The target is a bacterial PH domain-containing protein.

Target sequence: MWLPLLGAFIWLARAGANEYQKIEAYKRWAVGFDRCKYDIYAVMGLKDRQISWGKPTKAEPKDLQTFSLDRVKKIQLVVDNKIIDLDNLPNGGKRINLQFQLSDPPTAGQESIEIPFTEVSMAAEWAEFLNRSLIDRNIVPTDS

Starting binder sequence: SHEKEMIRIAIKTTEILIEISKVALPESRVMMLKGMRNFNAAMDAKDPSKANKALIDKLTEELIFHSFVHKFYVLLLPYLQRRKKTLIKKLNQ

Here is the predicted structure of the unmutated complex.
Amino acid sequence: MWLPLLGAFIWLARAGANEYQKIEAYKRWAVGFDRCKYDIYAVMGLKDRQISWGKPTKAEPKDLQTFSLDRVKKIQLVVDNKIIDLDNLPNGGKRINLQFQLSDPPTAGQESIEIPFTEVSMAAEWAEFLNRSLIDRNIVPTDS
Amino acid sequence: SHEKEMIRIAIKTTEILIEISKVALPESRVMMLKGMRNFNAAMDAKDPSKANKALIDKLTEELIFHSFVHKFYVLLLPYLQRRKKTLIKKLNQ
Repeated sequence: MWLPLLGAFIWLARAGANEYQKIEAYKRWAVGFDRCKYDIYAVMGLKDRQISWGKPTKAEPKDLQTFSLDRVKKIQLVVDNKIIDLDNLPNGGKRINLQFQLSDPPTAGQESIEIPFTEVSMAAEWAEFLNRSLIDRNIVPTDS
Repeated sequence: SHEKEMIRIAIKTTEILIEISKVALPESRVMMLKGMRNFNAAMDAKDPSKANKALIDKLTEELIFHSFVHKFYVLLLPYLQRRKKTLIKKLNQ
């Protein structure tokens, strides 16, 4: 009886140390960005219209990818394979992604980039924020 | 028999734990997501003050705790369901 309890305690301690290290690594990584999100599925950061994202680790994010918002045609919130109206959010979902549709995809079949989220409301806030950034790009500055 | 009665008690105990875990699992997820939201908000404030650094440290500990509780129930519920099936098979032998 007590050996399984000891094993569970050691597992909990190890899992806690691993999660702490991931969050500390994120704090260091996030310094380089103007806006970031931590999520168990993916970290994401914005700097100078560049989105960098990858899988959280105890060190550098894994599978780190960077792309420019200048390559993005539109951003959609996708929940359980359905495009979601940002004015009518579902309470939740099993698969929550921001889908970045590219203007000039590098290959056929890679027309979009999908960044996973654990929560719909956070994904919606990012979508609204980033879509405003896309609109601002399309506004030609006044000549002075 | 006494052995079969002990198995019936174990099944009943397992059923109670399953019902508790069915409630605790979604609640633990809500708390984990709230922890993530609070942590991200404090990080996005970009406030270098000692007070905000202390807040971030506190929110880090809270996020770790709620993430653990959630992971615990994610693993516990399917284990208890398998345990119940095993006990029912032993009872019917």

All structures here, and all judgments of whether a mutation helps, harms or preserves binding, are computed rather than measured.

## Variant 1: Asp44Asn and Ser67Ile

Binder Asp44, in helix 1, hydrogen-bonds to the backbone of target Cys36, while Ser67, in helix 2, has no steady target contact. Together the mutations are predicted to strengthen binding, and this variant becomes the baseline.

Asn44 keeps the bond and also touches target Arg35. Ile67 lies against target Glu19 and Ile40, and binder Met32 joins it at Ile40. Added nonpolar contact may explain the gain, though neither mutation is tested alone.

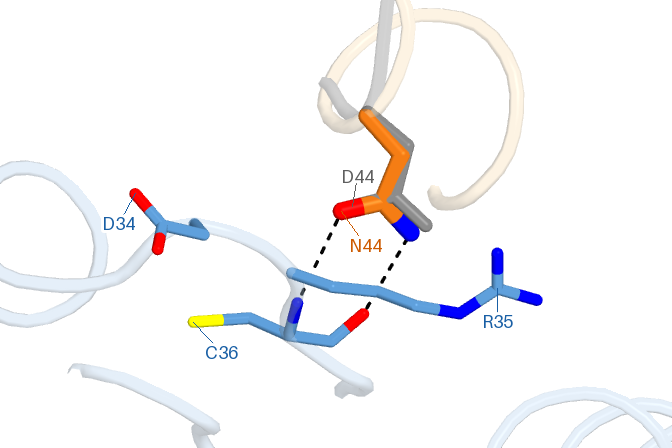
Asp44Asn, with the old side chain gray, the new one orange, and target Asp34, Arg35 and Cys36 blue. These views use one predicted model apiece and draw its polar contacts as dashes; the discussion ignores those that don't recur across predictions.

## Variant 2: Phe68Ala

Binder Phe68, in helix 2, rests against Trp11, Leu12 and Ala15 on a target helix. The calculation favors alanine, which is carried forward.

Ala68 touches only Ala15, but binder Phe72 now reaches target Ala8 and Leu12. Removing the bulky ring may let the helices settle together more comfortably.

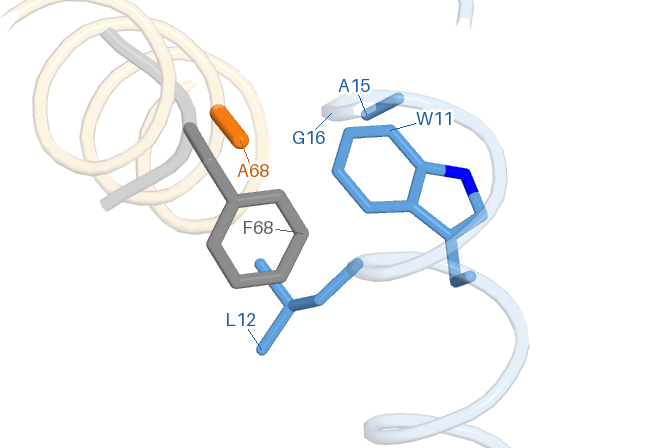
Phe68Ala beside target Trp11, Leu12, Ala15 and Gly16.

## Variant 3: Arg37Met

Binder Arg37, in helix 1, forms salt bridges with target Glu119 and Glu125 and a hydrogen bond with Ser121. Predicted binding is about the same with methionine, so the baseline stays.

Met37 merely leans on Glu119. The lost polar interactions may earn little more than the cost of stripping water from their charges.

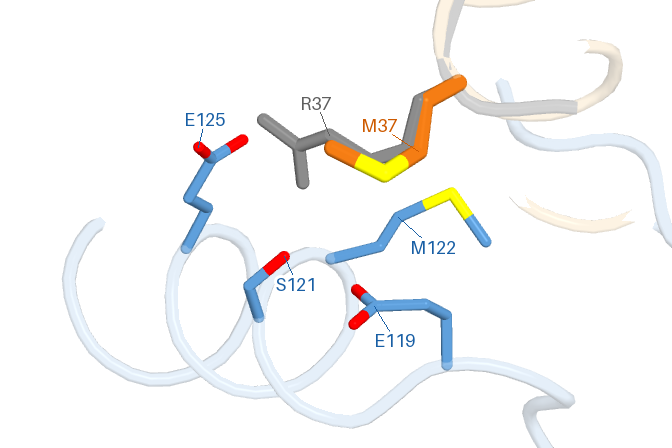
Arg37Met with target Glu119, Ser121, Met122 and Glu125.

## Variant 4: Phe39Tyr and Asn40Gln

In binder helix 1, Phe39 sits among target Ile23, Tyr26, Lys27 and Tyr38. Its neighbor Asn40 touches target Lys37 and Met122 and hydrogen-bonds to the Tyr38 backbone. The pair is strongly disfavored by the calculation and is dropped.

Gln40 keeps the same partners, whereas Tyr39 loses Ile23 and Tyr38, and binder Arg37, Met43 and Lys46 also lose contacts. A hydroxyl may fit poorly in this largely nonpolar pocket, but the longer glutamine could also displace the helix.

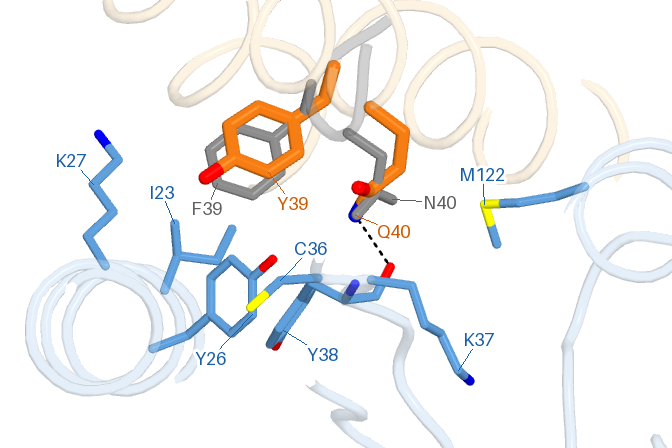
Phe39Tyr and Asn40Gln among target Ile23, Tyr26, Lys27, Lys37 and Tyr38.

## Variant 5: Thr60Trp

Binder Thr60, in helix 2, touches and hydrogen-bonds to target Lys27. Tryptophan is predicted to weaken binding greatly, and threonine stays.

Trp60 spreads over target Tyr20, Ile23, Glu24 and Lys27 without that bond. Binder Phe39 loses target Lys27 and Tyr38, and binder Arg29 loses its bond to target Thr118. The large ring probably wedges apart surfaces that fit well around threonine.

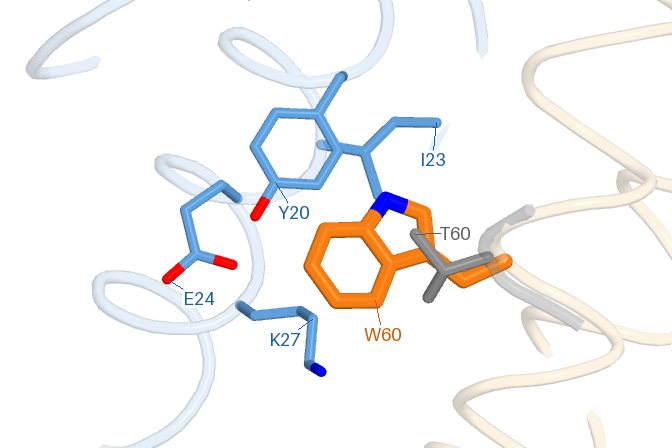
Thr60Trp against target Tyr20, Ile23, Glu24 and Lys27.

## Variant 6: Leu63Pro

Binder Leu63 contacts target Ile23 from within helix 2. The calculation disfavors proline, and the baseline stands.

Pro63 still touches Ile23, but binder Phe39 loses target Tyr38 and binder Asn40 loses target Met122. Proline cannot donate a helical backbone hydrogen bond, so a distortion may spread to helix 1.

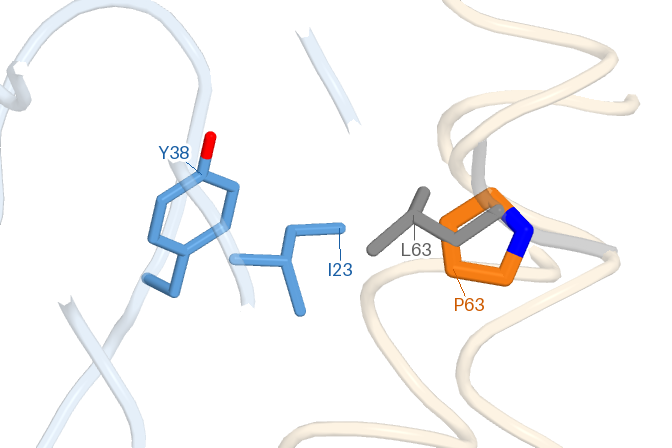
Leu63Pro near target Ile23 and Tyr38.

## Variant 7: Val23Ile and Asn38Leu

Binder Val23 and Asn38, both in helix 1, make no lasting contact with the target. Their replacement leaves computed binding essentially unchanged and is not kept.

The new side chains also stay off the interface, which probably explains the indifference.

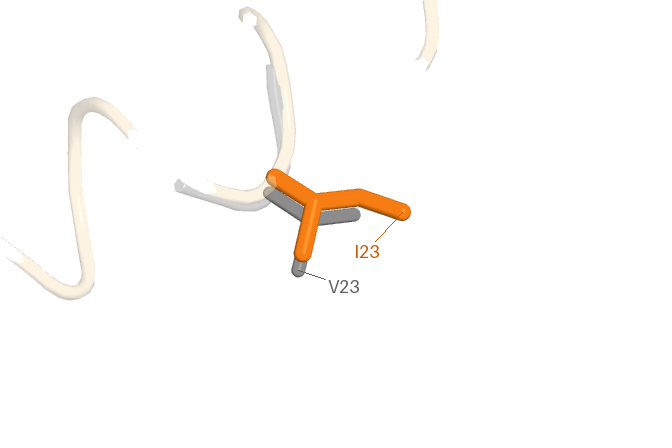
Val23Ile, with no target residue close enough to draw.

## Variant 8: Arg29Tyr and Met36Ser

In helix 1, binder Arg29 hydrogen-bonds to the backbone of target Thr118, and binder Met36 touches target Asp39, Ile40 and Thr118. The calculation rates the variant level with the baseline, which is retained.

Tyr29 preserves the bond to Thr118. Ser36 trades methionine's contacts for a hydrogen bond to the backbone of target Tyr38, while binder Phe39 loses touch with that residue. These changes may roughly cancel.

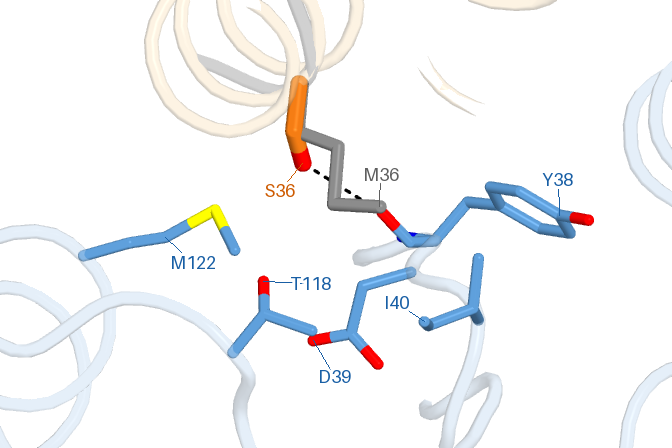
Met36Ser with target Tyr38, Asp39, Ile40, Thr118 and Met122.

## Variant 9: Arg29His

Binder Arg29, bonded to the backbone of target Thr118, now changes alone. No clear shift in binding is predicted, and arginine stays.

His29 has no steady target partner, suggesting that this hydrogen bond contributes little.

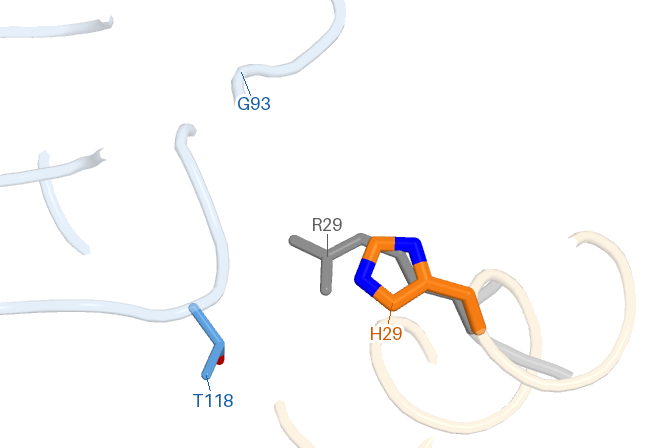
Arg29His near target Gly93 and Thr118.

## Variant 10: Leu33Thr and Met36Ser

Binder Leu33, in helix 1, lies against target Thr118 and Glu119. A turn along, Met36 meets target Asp39, Ile40 and Thr118. The pair is neutral in the calculation and is not adopted.

Thr33 keeps leucine's partners, Ser36 again bonds to the target Tyr38 backbone, and binder Arg29 gains a backbone bond with target Gly93. These target loops appear to accept smaller, polar neighbors.

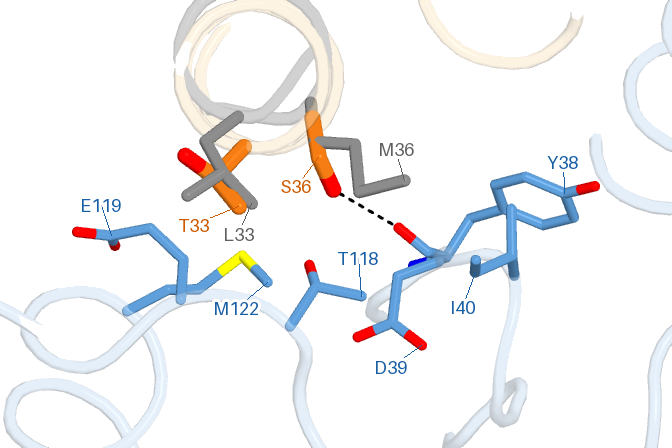
Leu33Thr and Met36Ser facing target Tyr38, Asp39, Ile40, Thr118 and Glu119.

## Variant 11: Met43Phe and Val69Ile

Binder Met43, in helix 1, contacts target Lys27, while Val69, in helix 2, only grazes target Leu12. Predicted binding holds steady, and the baseline is unchanged.

Phe43 reaches target Tyr26, Lys27, Ala30 and Cys36, and Ile69 settles against Leu12. However, binder Asp57 loses its salt bridge to Lys27 and binder Lys46 leaves target Asp34, possibly offsetting the broader contact.

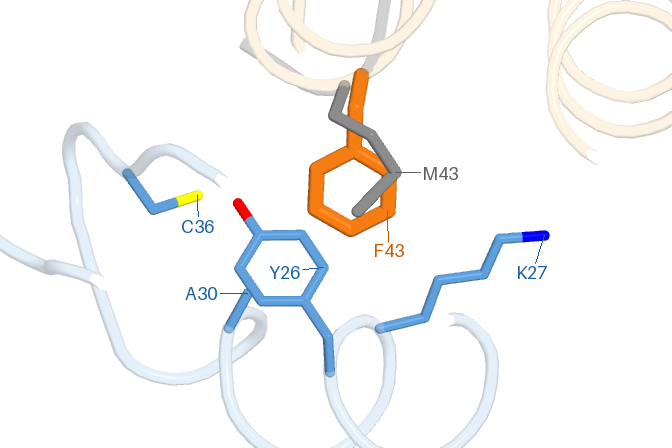
Met43Phe among target Tyr26, Lys27, Ala30 and Cys36.

## Variant 12: Tyr73His

Binder Tyr73, in helix 2, has no consistent target contact. The calculation shows no real preference between the residues, so tyrosine remains.

His73 is likewise off the interface. Binder Arg37 loses its bond to target Ser121, apparently at little cost, in keeping with variant 3.

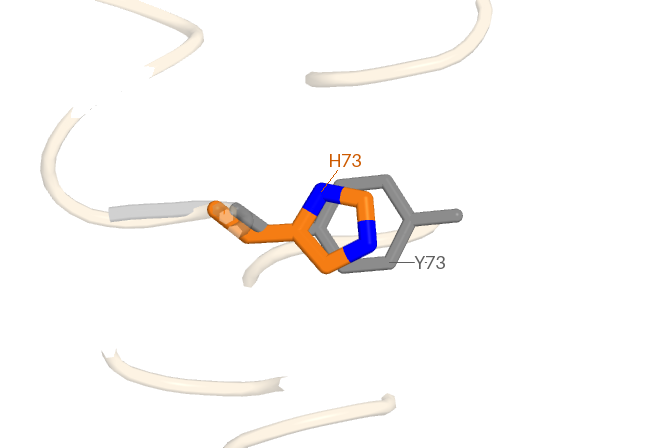
Tyr73His, with no target residue near enough to show.

## Variant 13: Asn40Ile and Leu63Met

Binder Asn40 bonds to the backbone of target Tyr38 and touches Lys37 and Met122, while binder Leu63 meets target Ile23. This combination is predicted to weaken binding and is set aside.

Ile40 touches the same target residues, but its side chain cannot hydrogen-bond. Met63 keeps Ile23, and binder Phe39 loses Tyr38. Covering a backbone polar group without satisfying it is a plausible cost, although Met63 may share responsibility.

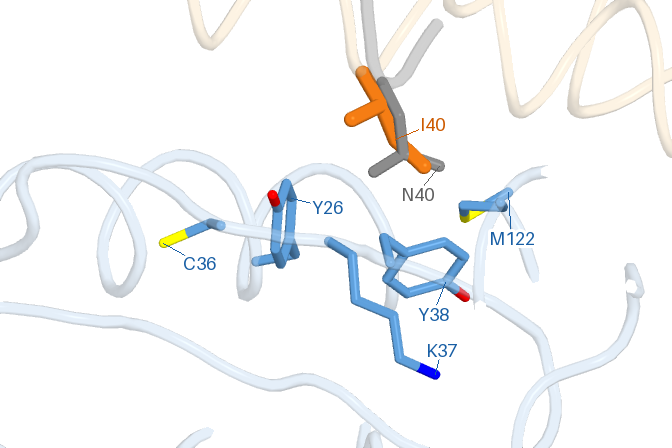
Asn40Ile with target Tyr26, Cys36, Lys37, Tyr38 and Met122.

## Variant 14: Asp57His

Binder Asp57, in helix 2, forms a salt bridge with target Lys27. Histidine makes little difference to modelled binding and is not carried forward.

His57 makes no steady target contact. As at binder Arg37, competition from water may leave the salt bridge with little net value.

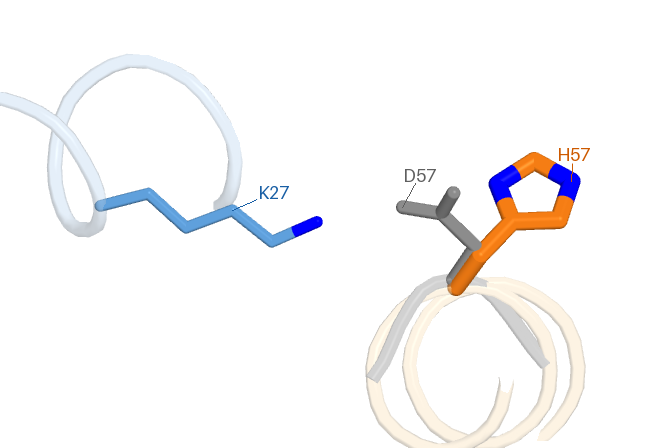
Asp57His beside target Lys27.

## Variant 15: Ile64Ala

Binder Ile64, in helix 2, faces Gly16, Glu19 and Tyr20 on the target's helical surface. Alanine is predicted to strengthen binding and enters the baseline.

Ala64 retains Glu19 and Tyr20, and binder Thr60 and Glu61 now touch Tyr20 too. The smaller, helix-friendly residue probably allows a closer fit, even though binder Asp57 comes near the like-charged target Glu24.

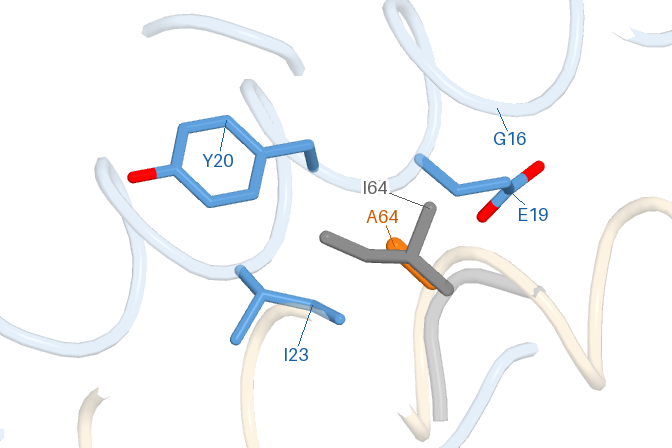
Ile64Ala opposite target Gly16, Glu19, Tyr20 and Ile23.

## Variant 16: Leu33Met and Ile56Val

Binder Leu33 touches target Thr118 and Glu119, and Ile56, in binder helix 2, rests on target Lys27. The calculation finds the variant comparable to the baseline, and neither mutation is kept.

Met33 retains only Glu119, and Val56 just brushes Lys27. New contacts from binder Met36 and Arg37 to target Met122 may compensate.

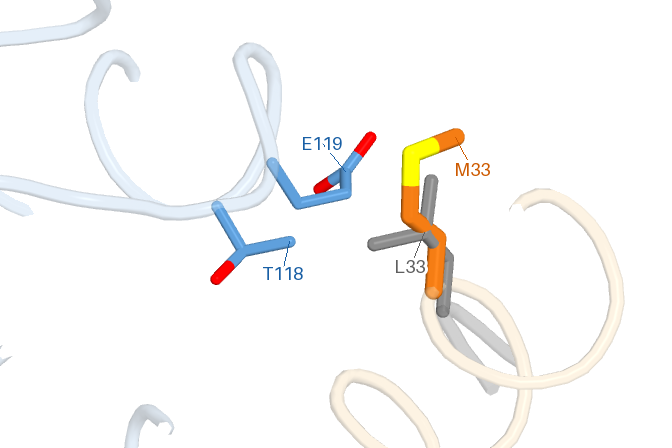
Leu33Met next to target Thr118 and Glu119.

## Variant 17: Met32Ile

Binder Met32, in helix 1, contacts target Ile40. With isoleucine, expected binding is much the same, so methionine stays.

Ile32 loses that contact, while binder Met36 gains one with target Thr118. The reach of Met32 seems dispensable, perhaps because binder Ile67 also covers Ile40.

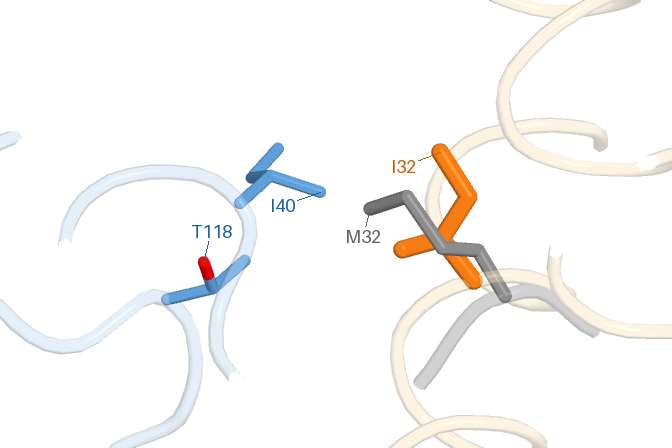
Met32Ile near target Ile40 and Thr118.

## Variant 18: Arg29Tyr and Lys71Phe

Binder Arg29 bonds to the target Thr118 backbone. Binder Lys71, in helix 2, forms a salt bridge with target Glu19 but sits near the positive target Lys22. The pair is neither favored nor disfavored by the calculation, and the baseline stands.

Tyr29 again keeps the bond, and Phe71 contacts target Ile40. Losing both an attraction and a repulsion may leave little net change.

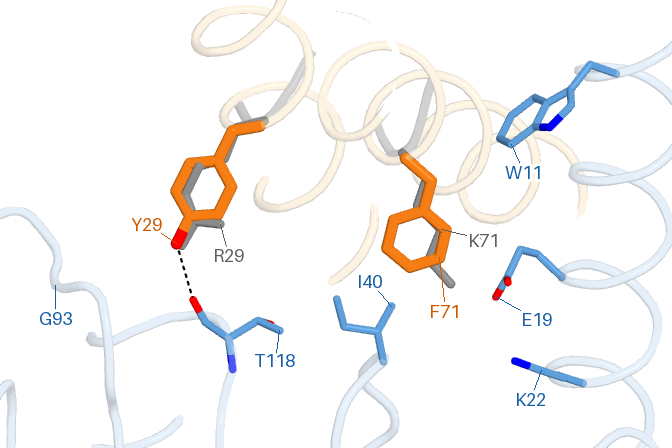
Arg29Tyr and Lys71Phe with target Trp11, Glu19, Lys22, Ile40, Gly93 and Thr118.

## The best design

Variant 15 is the overall best, carrying Asp44Asn, Ile64Ala, Ser67Ile and Phe68Ala. The calculation favors it over the start by a large margin, and its interface is predicted with confidence.

Final binder sequence: SHEKEMIRIAIKTTEILIEISKVALPESRVMMLKGMRNFNAAMNAKDPSKANKALIDKLTEELAFHIAVHKFYVLLLPYLQRRKKTLIKKLNQ

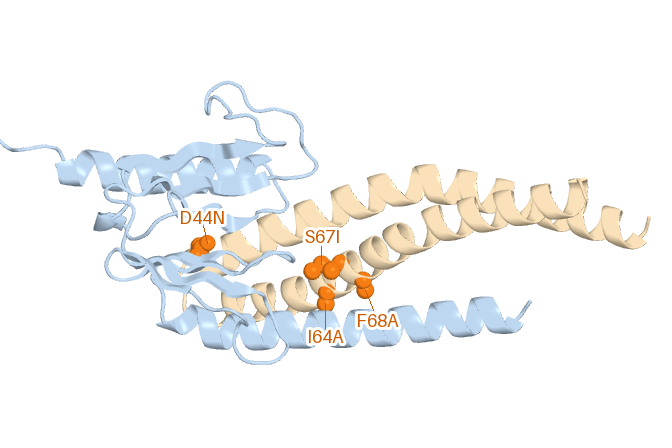
The final complex, with the target pale blue, the binder pale orange, and side chains that differ from the start as orange spheres.

## What this target wants from a binder

The predictions favor two binder helices fitted closely to the target. On helix 1, they support keeping Phe39 against target Ile23, Tyr26, Lys27 and Tyr38, and Asn40 bonded to the Tyr38 backbone, although both positions are tested only in double mutants. On helix 2, they favor a compact hydrogen-bonding Thr60, a nonpolar Leu63, and alanine at 64 and 68, where the target's helical surface comes close. Asn44 and a hydrophobic Ile67 by target Ile40 are favored as a pair.

Binder positions 29, 32, 33 and 36 tolerate the substitutions tried, and the salt bridge partners at 37, 57 or 71 can be replaced with little predicted effect. The calculations argue against a bulky ring at 60, proline at 63, and the combinations Phe39Tyr with Asn40Gln and Asn40Ile with Leu63Met. Each of these separates binder residue 39 from target Tyr38, but so does the neutral variant 8, so that contact alone does not explain them. Overall, the predictions reward side chains that let their neighbors fit more than side chains that simply touch more of the target.